Side-chain changes in a minibinder against a YdeI/OmpD-associated protein

Our target was a YdeI/OmpD-associated family protein from Alphaproteobacteria, or possibly one domain of it.

Here is its sequence: MSYFPYRFEGEIVHHDVGSETYAYTVVFLPGELAQKLPLKTYPRLRVSGEIGEHPFEAALTPVRGCWYILLSRKMLRTLGSGVGDIVEVCFDIADQDAVNVPKALQEALSANRKMDRLWKAQTAGKQRGLAYRVASAKTLATQNKRISEVFGILSGKLDMRGKPVD

The site had two main regions. In one, the target's strands and loops offered a largely nonpolar surface, including Val17, Tyr22, Tyr24, Thr61 and Leu70. In the other, a helix carrying Gly125, Gly129 and Tyr132 lay among positively charged residues such as Arg44, Arg128 and Arg161.

We started from this 76-residue minibinder: VSRRIKNPRIRRELRLLARDFFEWLNGNPDGDPPPGLEGPEDFLEFFFDLYPGVDPEDIVLAFFEFLEEFEAEAAQ

The binder's second helix spanned both regions, its third lay along the nonpolar surface, and its first touched target Tyr22 and Arg161. Nothing was measured in a lab: all structures and outcomes were computed predictions. Every mutation was in the binder, and each variant was built on and compared with the best design so far, which I'll call the template.

1. Under the Val60Ala mutation, interaction with the target was predicted to be favoured. Valine, on the third helix, had rested against target Val17 and Tyr24, and alanine kept both partners. Next door, binder Leu61 gained contact with target Gly18, although binder Phe46 lost target Met160. The smaller side chain may have let the helix settle more comfortably against the target. This variant became the template.

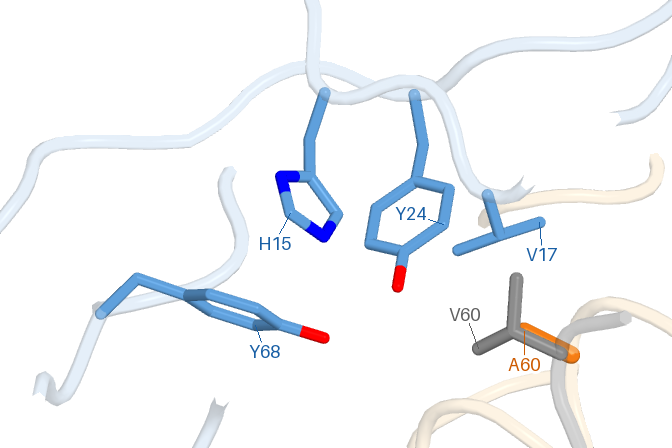
Val60Ala is shown with target His15, Val17, Tyr24 and Tyr68, the old side chain in gray, the new one in orange and the target's residues in blue. Throughout, dashed lines are the polar contacts of just the one model drawn; only those that persist from model to model count as bonds in the text.

2. After Asp49Asn, the modelled interface was plausibly less stable. Aspartate, on the second helix, had formed salt bridges with target Arg44, Arg46 and Arg128. Asparagine, almost the same shape but uncharged, only grazed that region, and the bridge from binder Glu45 to target Arg44 also disappeared. We can infer that this arginine cluster was best met by a negative charge. The template kept its aspartate.

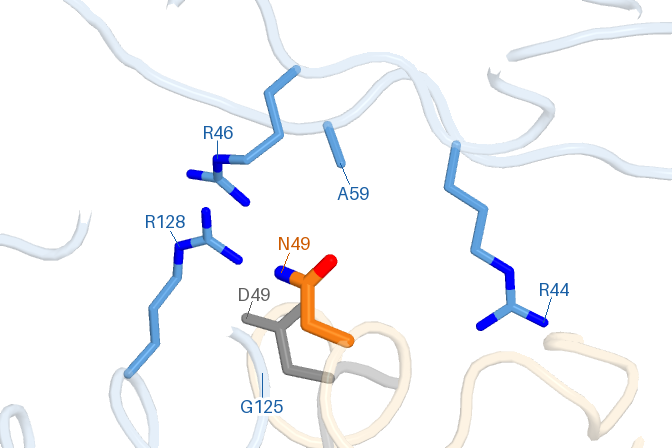
Asp49Asn is shown with target Arg44, Arg46, Ala59, Gly125 and Arg128.

3. With Asp49Asn and Glu68Arg on the binder, predicted affinity decreased relative to the template. Position 49 again lost its salt bridges. On the third helix, Glu68 had hydrogen-bonded to target Ser19 and the backbone of target Glu20 and Thr21, whereas arginine simply lay against target Gly18. Since Asp49Asn had been unfavourable alone, the arginine need not have been to blame. Neither mutation was kept from this variant.

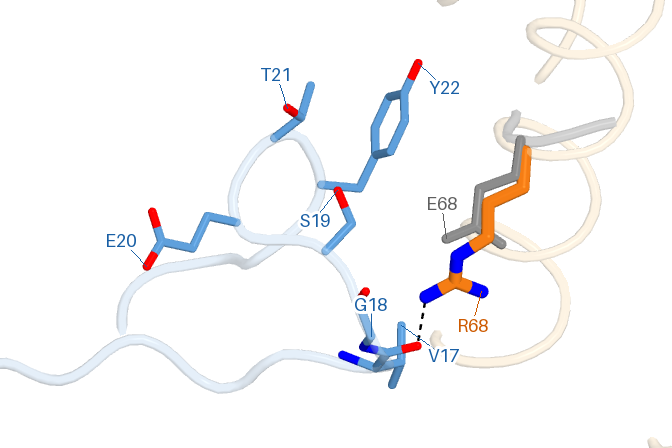
Glu68Arg is shown beside the target loop from Val17 to Tyr22.

4. For the variant with Pro35Asn and Glu71Ala, predicted affinity improved. In the loop before the second helix, Pro35 had made a backbone hydrogen bond to target Tyr132; asparagine bonded instead to target Arg133 and the backbone of target Met160. On the third helix, Glu71 gave up its hydrogen bond and most of its packing with target Tyr22. Elsewhere, binder Glu41 gained hydrogen bonds to target Thr25. The new polar contacts may have outweighed the losses, but neither mutation was tested alone. Both went into the template.

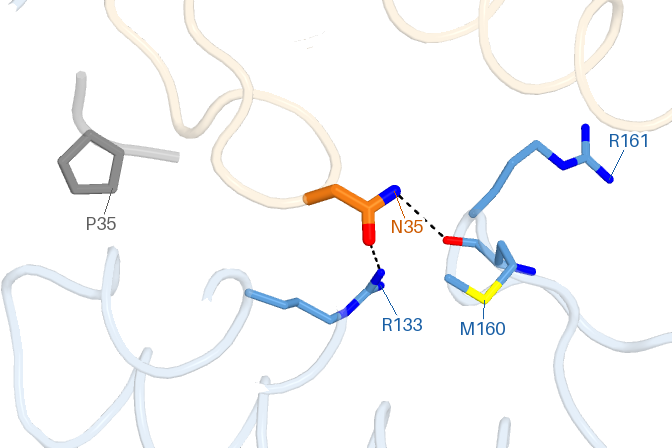
Pro35Asn is shown with target Arg133, Met160 and Arg161, with the old binder laid onto the new pose.

5. The Asp20Glu variant was expected to bind on par with the template. This first-helix residue leaned against target Arg161 before and after, so the extra methylene preserved both the charge and the partner. That probably explains why little changed, despite some rearranged hydrogen bonds elsewhere. The template stayed as it was.

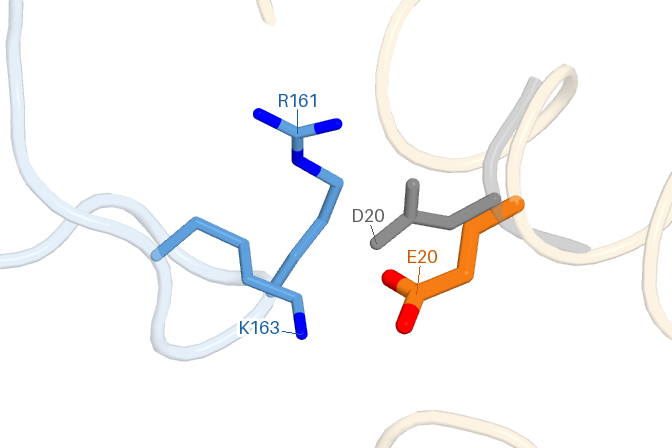
Asp20Glu is shown with target Arg161 and Lys163.

6. Introducing Leu37Ile and Glu68Ile left the binder's computed affinity essentially unchanged. In the loop, Leu37 had packed against target Tyr132, while isoleucine found no lasting partner. At position 68, a hydrogen bond to target Ser19 gave way to nonpolar contact with target Tyr22. A loss and a gain may have cancelled, or both may have mattered little. Neither mutation was carried forward.

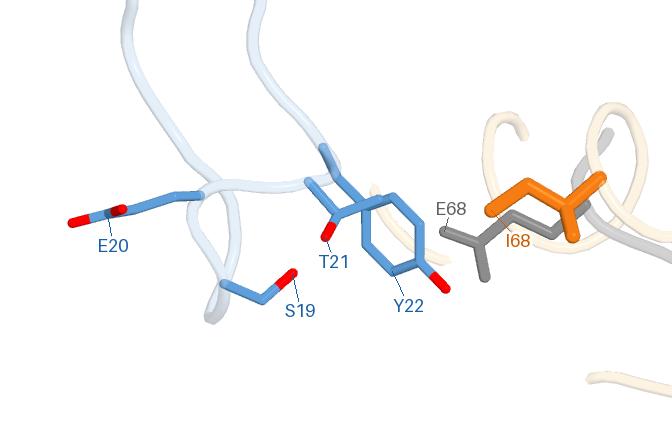
Glu68Ile is shown with target Ser19, Glu20, Thr21 and Tyr22.

7. Under Asn26Arg and Glu68Arg together, interaction with the target was predicted to be favoured. The direct contacts did not explain this. Position 26, on the first helix, had no consistent contact with the target in either form, and Arg68 lost the hydrogen bond to target Ser19 and merely brushed that loop. Farther away, binder Glu45 regained its salt bridge to target Arg44 and bonded to the backbone of target Ala59, but the same had happened in variant 6 without benefit. We cannot credit either arginine separately, and both entered the template.

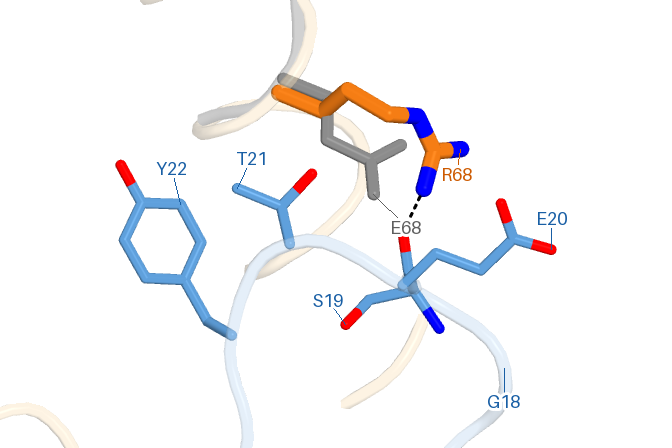
Glu68Arg is shown beside the target loop from Gly18 to Tyr22.

8. After Gly53Asp, the modelled interface was plausibly as stable as before. This position lay in the loop between the second and third helices, where neither glycine nor aspartate engaged the target. The added charge was presumably too far from a partner to matter, and the template retained glycine.

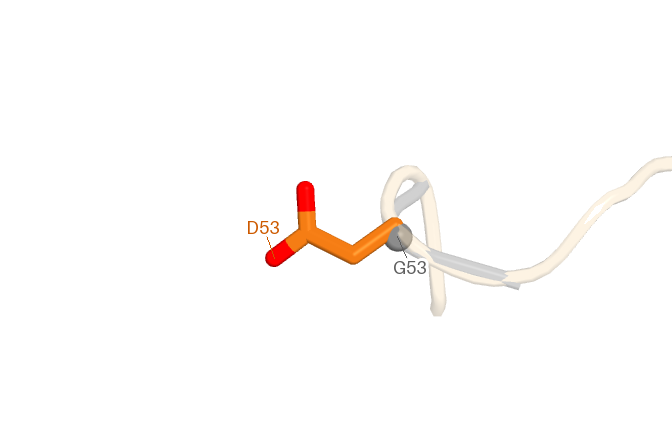
Gly53Asp is shown with no target residue close enough to be drawn.

9. With Leu67Phe on the binder, predicted affinity roughly matched the template's. Leucine, on the third helix, had sat against target Tyr22, while phenylalanine made only glancing contact. Two aromatic rings pack well only when the geometry allows it, and apparently it did not here, though the looser contact seemed to cost little. Leucine stayed.

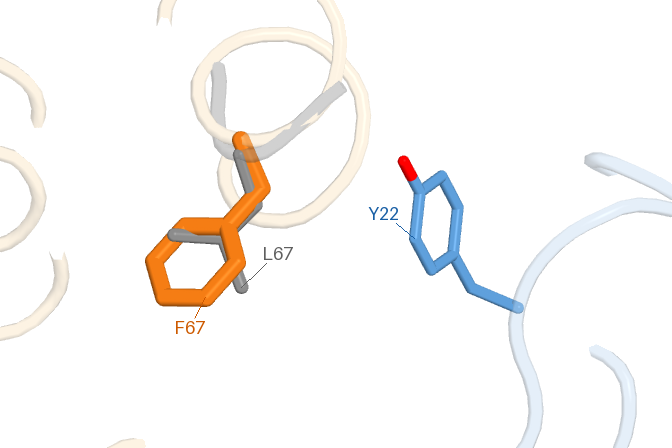
Leu67Phe is shown with target Tyr22.

10. For the variant with Asn35Asp and Glu57Asp, predicted affinity declined. Loop residue 35 lost its hydrogen bonds to target Arg133 and the Met160 backbone, and lay against target Lys138 instead. On the third helix, Asp57 preserved the salt bridge to target Arg64 and added contacts with target His15 and Val17. The whole binder shifted, however, and its Glu41 lost hold of target Thr25 and Leu70. That displacement may explain the decline, and either mutation could have caused it. The template was unchanged.

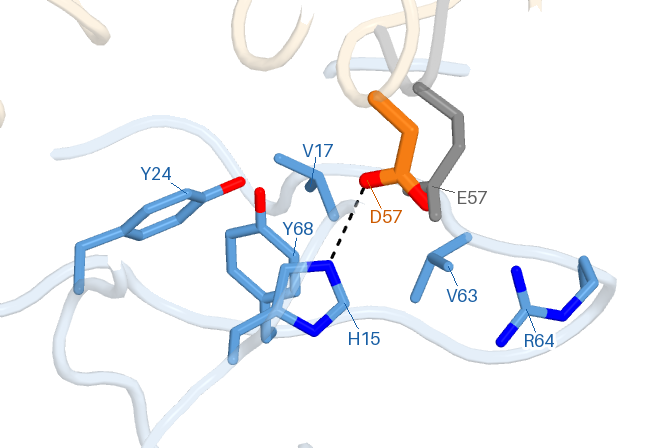
Glu57Asp is shown with target His15, Val17, Tyr24, Val63, Arg64 and Tyr68.

11. The variant with Phe48Gln and Glu57Asp was expected to bind far more weakly than the template. From the second helix, Phe48 had covered target Arg44, Thr61 and Leu70; glutamine reached only Arg44. Asp57 again kept its bridge to target Arg64. A flexible polar amide is a poor substitute for a broad ring on a nonpolar patch, so lost packing was a likely contributor. Still, Glu57Asp appeared in this setback and the previous one, and may have shared the blame. Both mutations were dropped.

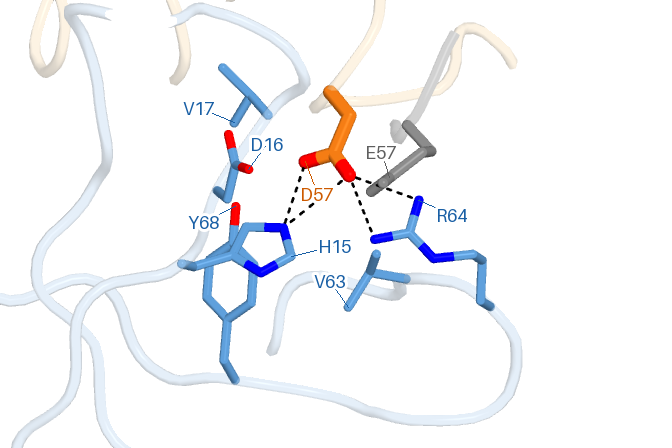
Glu57Asp is shown with target His15, Asp16, Val17, Val63, Arg64 and Tyr68.

12. Introducing Leu61Phe and Glu65Asp into the third helix left computed affinity about the same. Phenylalanine rested on target Val17 just as leucine had, and neither acid at position 65 held a contact with the target. Position 61 seemed to have room for a larger hydrophobic group, with little to gain from it. The template stood.

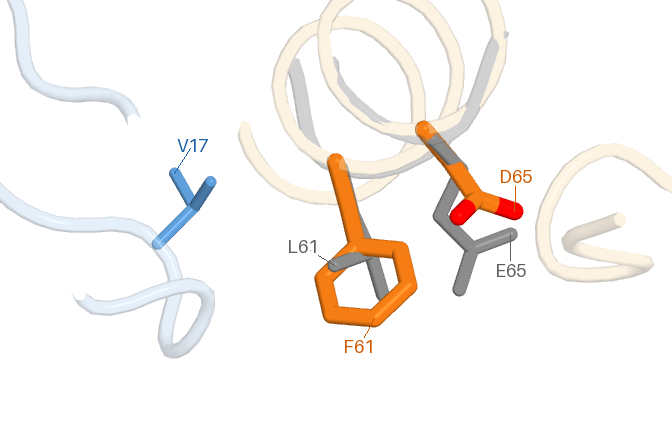
Leu61Phe and Glu65Asp are shown with target Val17.

13. Under Phe22Val and Glu41Arg, interaction with the target was predicted to be strongly disfavoured. Glu41, on the second helix, had nestled against target Tyr24, Leu70 and Leu71 while hydrogen-bonding to both the backbone and side chain of target Thr25. Arginine still reached Tyr24 and Leu70 but lost those bonds, as one would expect when a donor replaces an acceptor. Binder position 22, on the first helix, had no lasting target contact either way, although shrinking it could have disturbed the binder's own core. The two effects could not be separated, and neither mutation was kept.

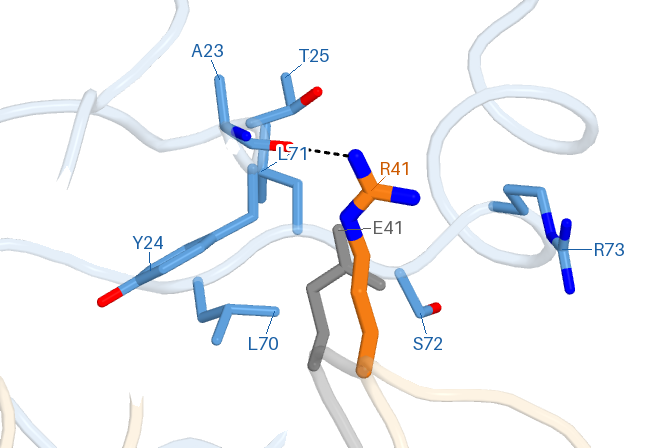
Glu41Arg is shown with target Ala23 to Thr25 and Leu70 to Arg73.

14. After Phe48Tyr and Leu67Trp, the modelled interface was plausibly as stable as before. Tyrosine preserved the ring's contacts with target Arg44, Thr61 and Leu70 and added a hydrogen bond to target Tyr68. Tryptophan took over leucine's contact with target Tyr22. Set beside the glutamine variant, this suggested that ring packing was what counted at position 48, with no evident reward for the extra hydroxyl. The template did not change.

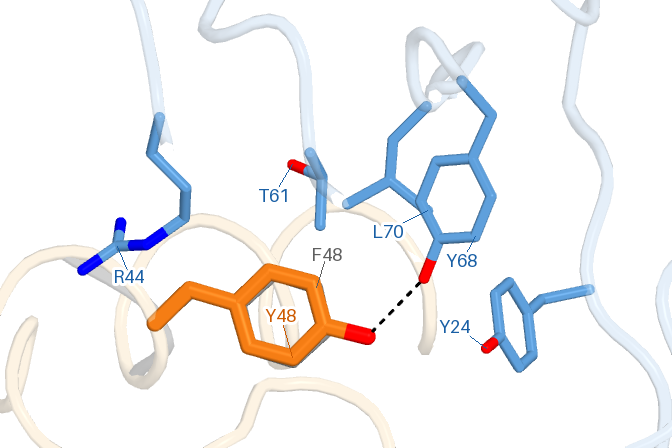
Phe48Tyr is shown with target Tyr24, Arg44, Thr61, Tyr68 and Leu70.

15. With Glu38Pro on the binder, predicted affinity decreased sharply relative to the template. This loop residue hardly met the target: glutamate had skimmed target Lys138, and proline skimmed target Tyr132. Just downstream, however, binder Glu41 lost its hydrogen bonds to target Thr25 and its contact with target Leu71. Proline restricts the backbone and lacks an amide hydrogen, so it may have distorted the approach to the second helix. Glutamate stayed.

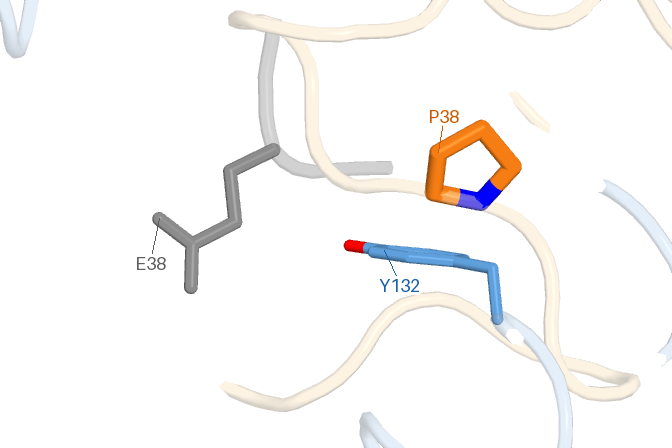
Glu38Pro is shown with target Tyr132, with the old binder laid onto the new pose.

16. For the variant with Phe46Gln and Asp49His, both on the second helix, predicted affinity declined steeply. Phe46 had lain against target Gly129 and Met160; glutamine kept Gly129 and bonded to its backbone, but lost Met160. His49 made a hydrogen bond to target Arg46 in place of the salt bridges to target Arg44 and Arg128, and binder Glu45 lost its bridge too. The missing charge echoed Asp49Asn, although removing the ring may have added to the damage. Neither mutation was adopted.

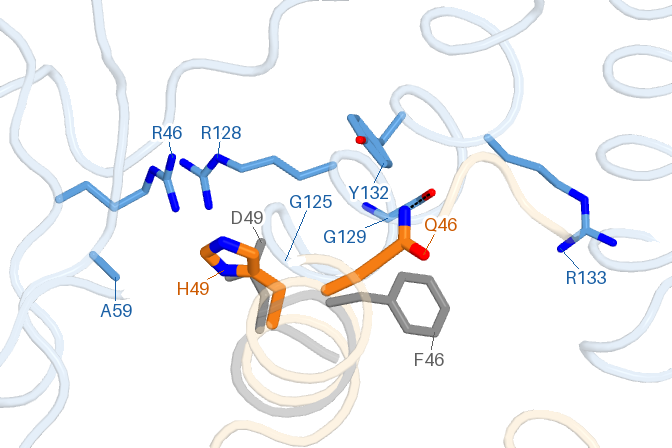
Asp49His and Phe46Gln are shown with target Arg46, Ala59, Gly125, Arg128, Gly129, Tyr132 and Arg133.

The best design overall was therefore variant 7, carrying Asn26Arg, Pro35Asn, Val60Ala, Glu68Arg and Glu71Ala. It was predicted to bind far better than the starting design, and its interface was modelled with confidence.

Here is its sequence: VSRRIKNPRIRRELRLLARDFFEWLRGNPDGDPPNGLEGPEDFLEFFFDLYPGVDPEDIALAFFEFLREFAAEAAQ

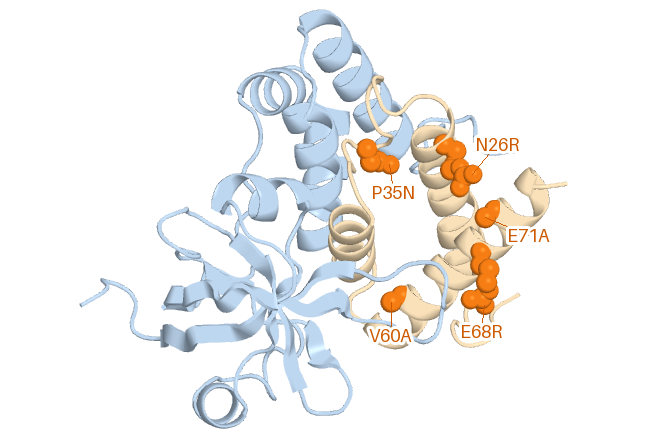
The final complex is shown with the target in pale blue, the binder in pale orange and the side chains that differ from the start as orange spheres.

So what did this target want from a binder? The predictions pointed above all to the second helix. They favoured an acid at binder position 49, facing target Arg44 and Arg128, with binder Glu45 alongside. On the less certain evidence of paired mutations, they also favoured glutamate at 41 to bond with target Thr25, phenylalanine at 46 against target Gly129 and Met160, and phenylalanine or tyrosine at 48 over target Thr61 and Leu70.

Around that helix, the predictions preferred alanine to valine at binder position 60, against target Val17 and Tyr24. Binder Asn35 with Ala71, and Arg26 with Arg68, were favoured as pairs, while positions 61 and 67 tolerated larger hydrophobic side chains without benefiting. The clearest things to avoid were neutralising position 49 and putting proline at 38. The paired mutations also counselled against reversing the charge at 41, shortening the glutamate at 57, or trading the rings at 46 and 48 for polar side chains.